# Minibinder design against a DUF982 domain-containing protein

Target sequence: MDDKRFPSPLELRLTEAHTRRVATVWEAIECLQTQWPISTLPAYRAAMRACRDALDGLRPVSEARRAFRTAAREAGLLGAKAGPPARPVSQDINPRRTGAPATQSRSA

Starting binder: SSEREEIRRELKRAVRKMKRLRRSGGSRRDRILYRIYLKEFRYLLEEAAPYEDVRREAIEMLRED

Backbone model:
């Protein structure tokens, strides 16, 4: 079973305080299937297709990584734009927050 | 056309993957992959709407096992 390692890992910001490092094509597929906030955006299907093709050895792993990064950017999961403020966000987070988007705590 | 042949190729690949994953049976990875290929198969059938023979061939291929 070959998970197909990326040339370099990709870091996703899942919440304001939580990131996930994705280092293989399999991890990317799992993330797309189980942790994606919006699976109806155009780049999602292209990324899933590129990643499963790469898992099978039918597409370069670097191409799958690029498609995955494009989908992650489209979904808003790439790159904190402003450096994190000195104020930690954890004081604003209840352990099991319901209905509150993580992006709102960014402005607090 | 080249579009028709590309869709035919992708449909057949999805069917072969689904059959293989069905036989290998059981692991979490295999169940995740099966669902992914099933979604892709359904999507490709819609894109194959202009090519009824391609659609019918793929459905028959899946049904054979």
């Amino acid at each position: 079973m070959d998970d197909k390692r990326f040339p370099s890992p990709l870091e996703l910001r899942l919440t304001e305080a939580h990131t996930r490092r994705v280092a293989t094509v399999w991890e990317a597929i799992e993330c797309l299937q189980t942790q994606w906030p919006i699976s109806t955006l155009p780049a999602y299907r292209a990324a899933m297709r590129a990643c499963r093709d790469a898992l099978d050895g039918l597409r370069p792993v670097s191409e799958a990584r690029r498609a995955f990064r494009t989908a992650a950017r489209e979904a808003g999961l790439l790159g904190a734009k402003a450096g994190p403020p000195a104020r930690p966000v954890s004081q604003d987070i209840n352990p099991r927050r319901t209905g509150a988007p993580a992006t709102q705590s960014r402005s607090a | 056309s080249s579009e028709r042949e590309e869709i035919r190729r992708e449909l057949k690949r999805a069917v072969r993957k689904m059959k293989r994953l069905r036989r290998s049976g059981g692991s979490r990875r295999d169940r995740i992959l099966y669902r992914i290929y099933l979604k892709e198969f359904r999507y490709l059938l819609e894109e194959a709407a202009p090519y009824e023979d391609v659609r019918r061939e793929a459905i028959e291929m899946l049904r054979e096992d």

Every structure and binding outcome described here is a computational prediction, not a measurement.

## 1. E40A

With E40A, the binder is predicted to bind better. Glu40, on its second helix, forms salt bridges with target Arg49 and Arg52. Alanine gives up both but still rests against Arg52. Elsewhere, binder Arg13 gains a bridge to target Asp56, and binder Glu47 loses one to target Arg45. Position 40 may be too enclosed for a carboxylate to repay the cost of shedding its water. This mutant becomes the baseline.

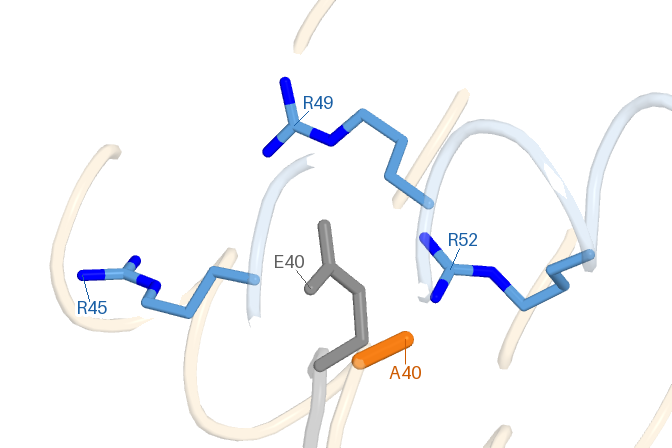
E40A, with the old side chain in gray, the new one in orange, and target Arg45, Arg49 and Arg52 in blue. Only one of the repeated predictions is pictured each time, with dashes for its possible hydrogen bonds; the description keeps to bonds found in a majority of the models.

## 2. K17R, I32H, L33V

Together, K17R, I32H and L33V make binding far less likely, by the model, which finds no reliable placement for the binder. In the baseline, Lys17 on the first helix pairs with target Asp56, while Ile32 and Leu33 on the second cover target Trp26. A polar histidine and a shorter valine could weaken that cover, but the three effects cannot be separated.

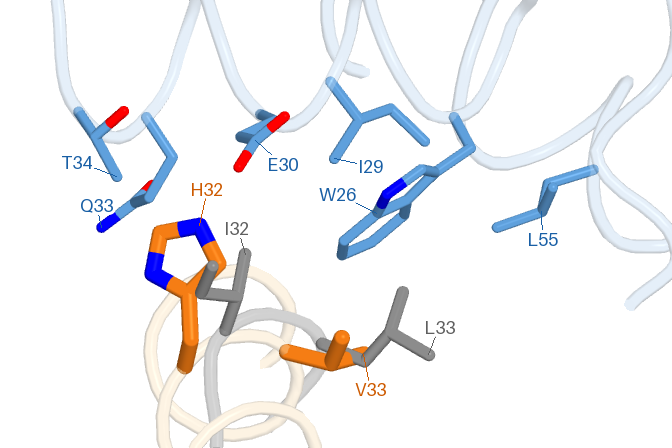
I32H and L33V laid onto the earlier design's pose, near target Trp26, Gln33 and Leu55.

## 3. L44K

The L44K mutant is predicted to bind much more weakly and has no dependable pose. Binder Leu44 makes no consistent contact with the target, so lost contacts do not explain this. The leucine may support the binder's own fold, or lysine may bring positive charge too near the target's arginines.

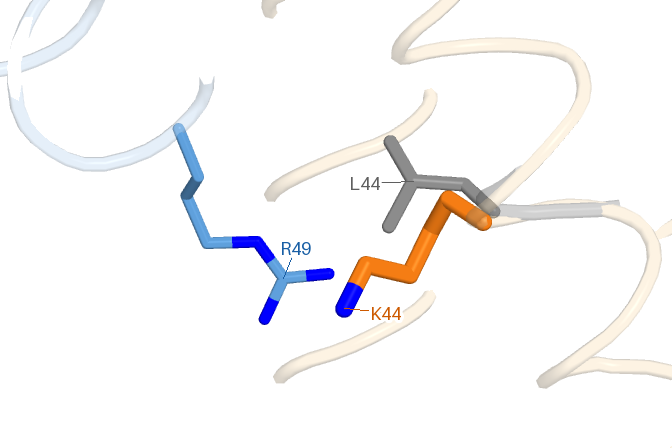
L44K laid onto the earlier design's pose, with target Arg49.

## 4. E6Y, I36V

Predicted affinity is much higher with E6Y and I36V. On the first helix, Glu6 has no lasting target contact, and tyrosine only grazes target Arg49. On the second, Val36 meets the same target residues as isoleucine: Ile29, Gln33, Met48 and Arg52. The contacts reveal little about so large a gain, and neither change can be credited alone. Both enter the baseline.

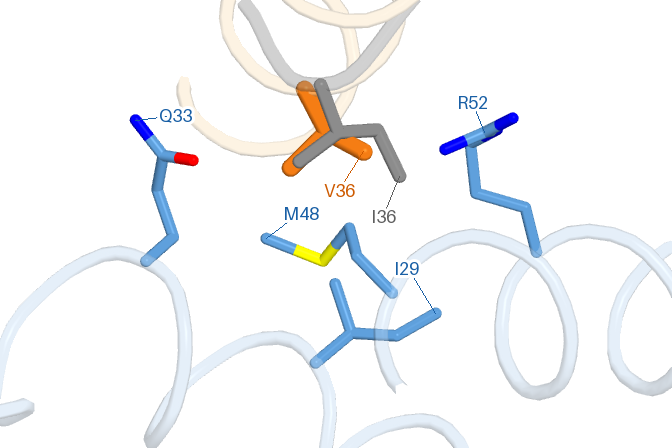
I36V among target Ile29, Gln33, Met48 and Arg52.

## 5. S24A, D30N, Y43E

Combining S24A, D30N and Y43E leaves predicted affinity about the same. Binder positions 24 and 30 do not engage the target steadily with either side chain. Glu43 lies against target Arg45, as tyrosine does, and adds a salt bridge to it. The baseline is unchanged.

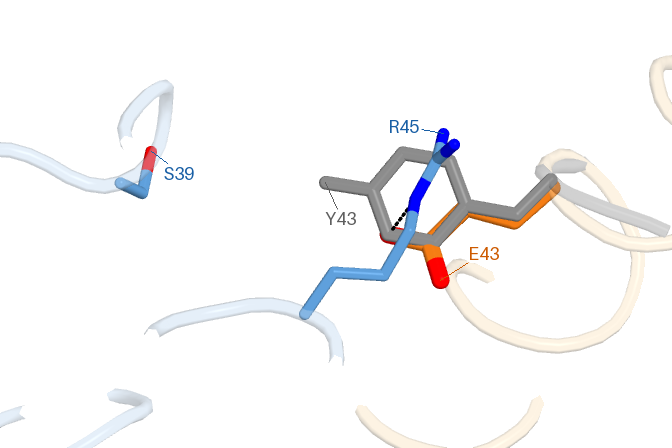
Y43E from the triple mutant, with target Ser39 and Arg45.

## 6. Y43E

On its own, Y43E is also predicted to bind about as well as the baseline. The bridge to target Arg45 appears again, so the two other changes are unlikely to have masked a benefit. An ion pair here may simply be worth no more than an aromatic ring against the arginine. Tyr43 stays.

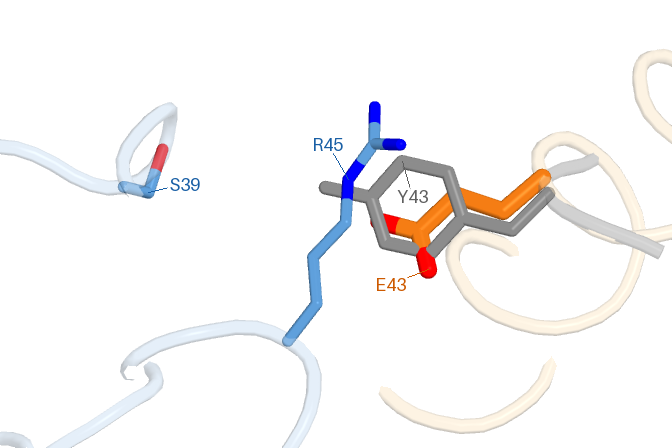
Y43E alone, with target Ser39 and Arg45.

## 7. Y6R, R13H, R28Q

The mutant carrying Y6R, R13H and R28Q is predicted to bind worse. Binder Arg6 puts a positive charge beside target Arg49. Arg13, on the first helix, bridges target Asp53 and Asp56 and lies against Leu58, whereas histidine keeps only a hydrogen bond to Asp56. Gln28 drops the binder's bridge to target Glu30. Losing arginine's reach and charge at position 13 is a plausible cause, though not an isolated one.

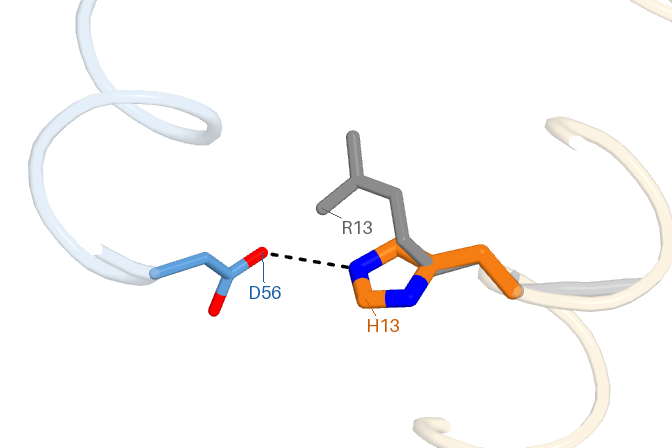
R13H and target Asp56, with the old binder laid onto the new pose.

## 8. R35Q

R35Q makes no real difference to predicted binding. Arginine and glutamine at this second-helix position both just brush target Gln33, which suggests a spot on the rim of the interface. Binder Glu47 loses a bridge to target Arg49 at no evident cost. The change is not kept.

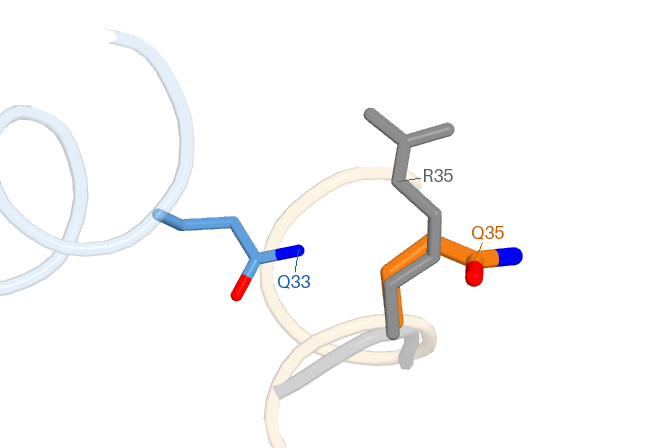
R35Q beside target Gln33.

## 9. R35E, Y37E, A40L

With R35E, Y37E and A40L, the binder is predicted to bind more tightly. Glu35 remains peripheral. Glu37 trades tyrosine's hydrogen bond with target Asp56 for a salt bridge with Arg52, although its charge now sits near Asp56. Leu40 reaches beyond alanine's contact with Arg52 to target Met48 and Arg49. Arginine has a hydrocarbon stem and a charged tip, so leucine and glutamate could serve different parts of Arg52. All three changes join the baseline.

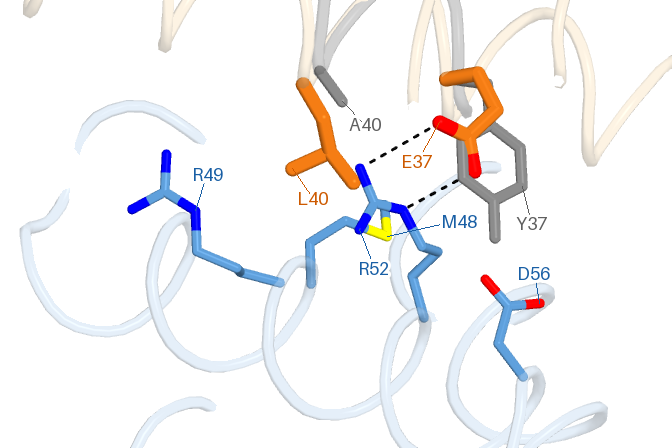
Y37E and A40L facing target Met48, Arg49, Arg52 and Asp56.

## 10. E37Y

The reversion E37Y lowers predicted affinity. Tyrosine still lies against target Arg52 and regains its hydrogen bond to Asp56, but the salt bridge with Arg52 is gone, and binder Leu33 leaves target Leu55. This isolates a contribution from Glu37, whose pairing with the arginine apparently outweighs having an aspartate nearby.

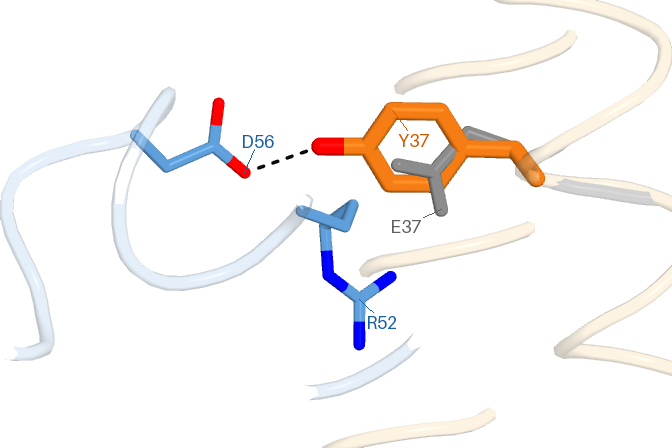
E37Y next to target Arg52 and Asp56.

## 11. E35S

By the model, E35S is about as likely to bind as the baseline. Serine, like glutamate, only skims target Gln33. Together with mutant 8, this suggests that position 35 is permissive and contributes little to the gain in mutant 9. Glu35 remains.

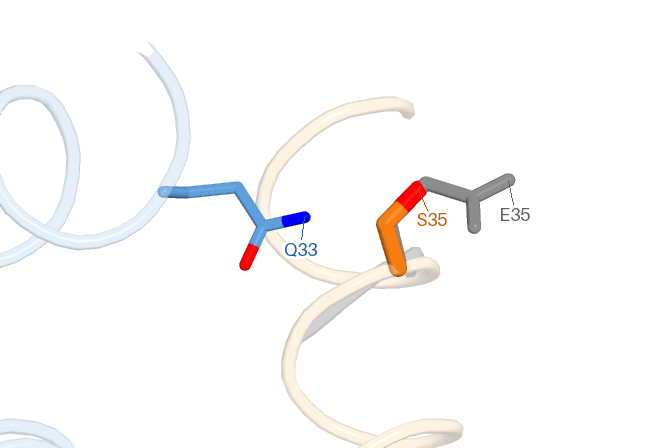
E35S beside target Gln33.

## 12. L33Y

L33Y is predicted to bind more weakly. Binder Leu33 sits against target Trp26 and Leu55. Tyrosine keeps Leu55, reaches Arg52 and hydrogen-bonds to Asp56, but loses Trp26. The new contacts apparently do not make up for leucine's fit against the tryptophan.

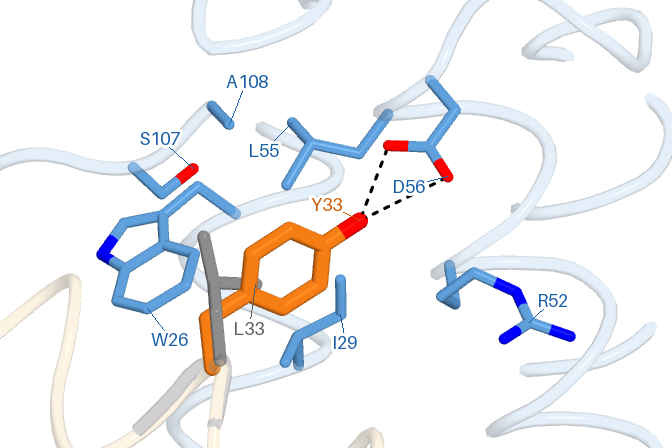
L33Y with target Trp26, Arg52, Leu55 and Asp56, the old binder laid onto the new pose.

## 13. R29K

Predicted affinity holds steady with R29K. Near the start of the second helix, lysine preserves both of arginine's roles, bridging target Asp3 and lying against Trp26. Binder Leu33 also picks up target Met1. Either long, positive side chain seems adequate, and the baseline keeps Arg29.

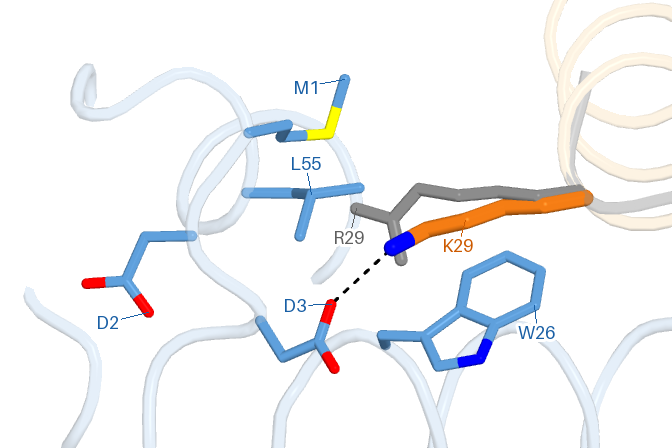
R29K near target Met1, Asp3 and Trp26.

## 14. E37K, Y43L, E46D

E37K, Y43L and E46D together are predicted to bind far worse, with no trustworthy pose. In the baseline, Glu37 pairs with target Arg52, while Tyr43 and Glu46 hold target Arg45 through packing and a salt bridge. Reversing the charge at 37 would fit the preference seen in mutant 10, but losing the ring at 43 and shortening the acid at 46 may also matter.

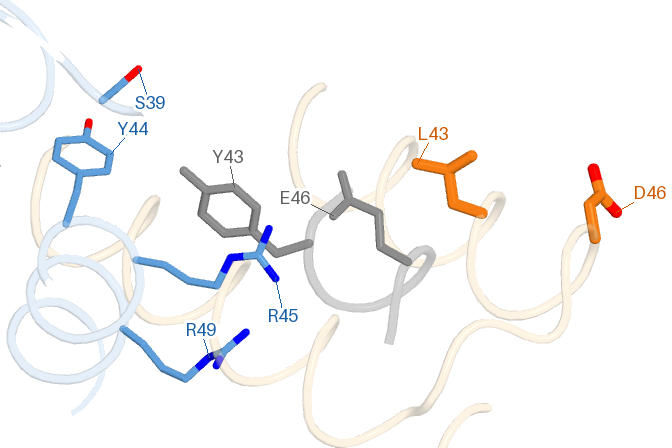
Y43L and E46D laid onto the earlier design's pose, near target Tyr44, Arg45 and Arg49.

## 15. R13E, L33V, Y43F

Predicted affinity falls sharply with R13E, L33V and Y43F. Binder Glu13 loses all of arginine's contacts, including the bridges to target Asp53 and Asp56, which would be expected to repel it. Val33 keeps target Trp26 but no longer reaches Leu55. Phe43 retains target Arg45 and adds Tyr44. The first two changes look the likelier causes, although neither is tested alone.

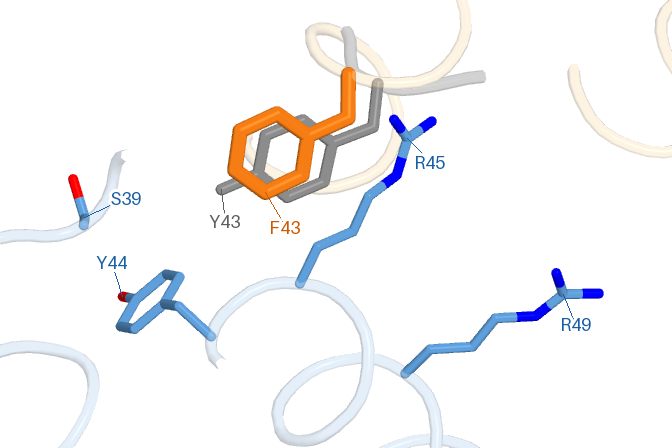
Y43F with target Tyr44, Arg45 and Arg49.

## 16. E10D, L40D, E46P

The model finds binding much less likely with E10D, L40D and E46P. On the first helix, Asp10 bridges target Arg49 in place of Arg52. Asp40 bridges both arginines but loses leucine's contact with target Met48. Pro46 gives up the bridge to target Arg45 and may distort the second helix. Blame cannot be assigned to one change, but the result agrees with mutant 1 in suggesting that position 40 is a poor place for an acid.

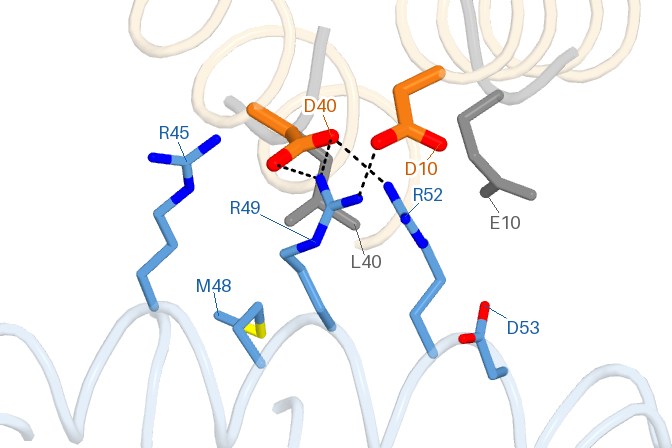
L40D and E10D near target Met48, Arg49, Arg52 and Asp53.

## 17. R28I

The R28I mutant is predicted to bind neither better nor worse. Isoleucine, early in the second helix, abandons the salt bridge to target Glu30 and finds no stable partner. Binder Leu33 also slips off target Leu55. The bridge seems dispensable, which makes R28Q an unlikely sole cause of the loss in mutant 7. Arg28 is retained.

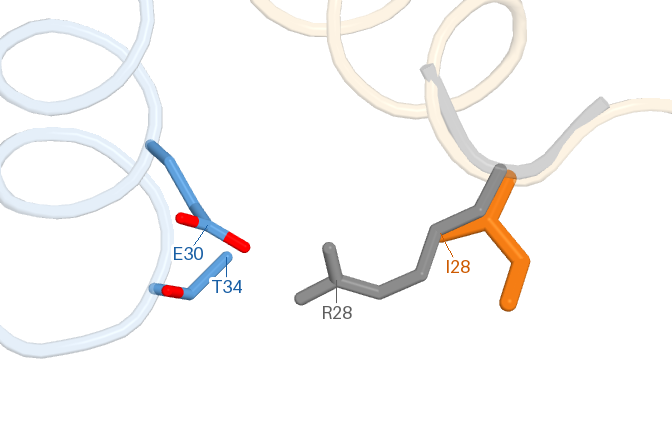
R28I near target Glu30 and Thr34.

## 18. L40Y

With L40Y, the binder is predicted to bind far more weakly. Tyrosine lies against target Arg49 and Arg52 and hydrogen-bonds to Arg49, but loses Met48. Binder Leu33 again leaves target Leu55, a loss tolerated in mutant 17. Since both alanine and leucine are accommodated at position 40, the ring is probably too bulky and its tip too polar for this site.

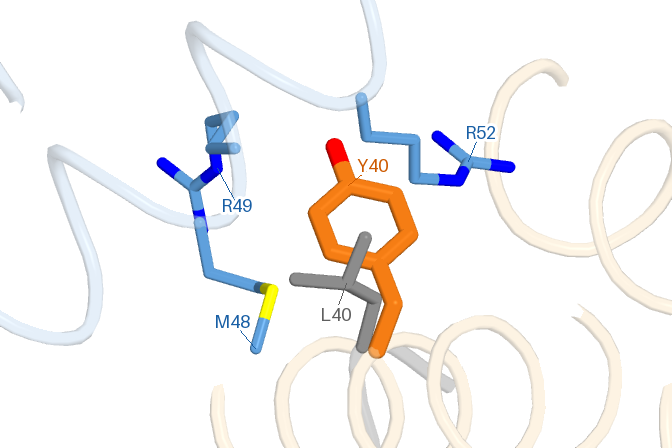
L40Y among target Met48, Arg49 and Arg52.

## 19. V36Q

V36Q is predicted to bind worse. Val36 now touches target Gln33 and Met48, and glutamine extends this to Ile29 and Arg52, while binder Lys39 loses a hydrogen bond to target Gln33. Isoleucine reaches those same target residues in earlier designs, so the likelier problem is a polar amide in largely nonpolar surroundings.

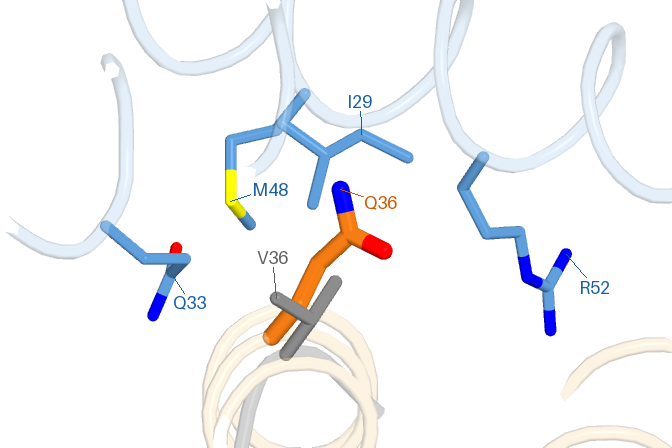
V36Q among target Ile29, Gln33, Met48 and Arg52.

## The final design

The best design is mutant 9, which differs from the start by E6Y, R35E, I36V, Y37E and E40L. It is predicted to bind far better than the starting binder, and its interface is modelled with confidence.

Final binder: SSEREYIRRELKRAVRKMKRLRRSGGSRRDRILYEVELKLFRYLLEEAAPYEDVRREAIEMLRED

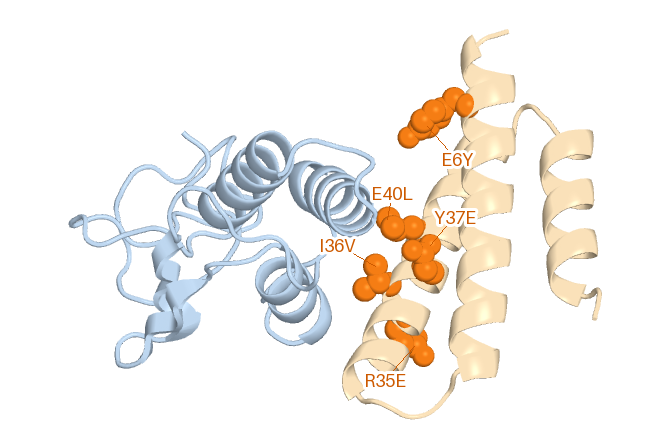
The final complex, with the target in pale blue, the binder in pale orange and the side chains that differ from the start as orange spheres.

## What this target wants

The predictions favor an aliphatic stripe along the binder's second helix. Ile32 and Leu33 cover target Trp26, Val36 meets target Gln33 and Met48, and Leu40 lies against target Met48 and the arginines at 49 and 52. They disfavor tyrosine at 33 or 40, glutamine at 36 and an acid at 40, even when these make new contacts. Leu44 is best kept, although it has no steady contact with the target.

Around that stripe, the predictions favor complementary charge. The clearest case is binder Glu37 against target Arg52. Binder Arg13 and Lys17 face the target's acidic patch at Asp53 and Asp56, and binder Glu46 and Glu47 pair with target Arg45, though none of these four is tested alone. Arginine or lysine at binder position 29 serves target Asp3 and Trp26. Charge reversals at 13 and 37 appear only in mutants predicted to bind far worse and are best avoided.

Tyr6 is worth keeping with Val36, since their predicted benefit is seen only as a pair. Binder positions 24, 28, 30 and 35 tolerate substitution, and 43 accepts tyrosine or glutamate. Overall, the predictions favor a close nonpolar fit at the center, with charge pairing around it, over simply adding contacts.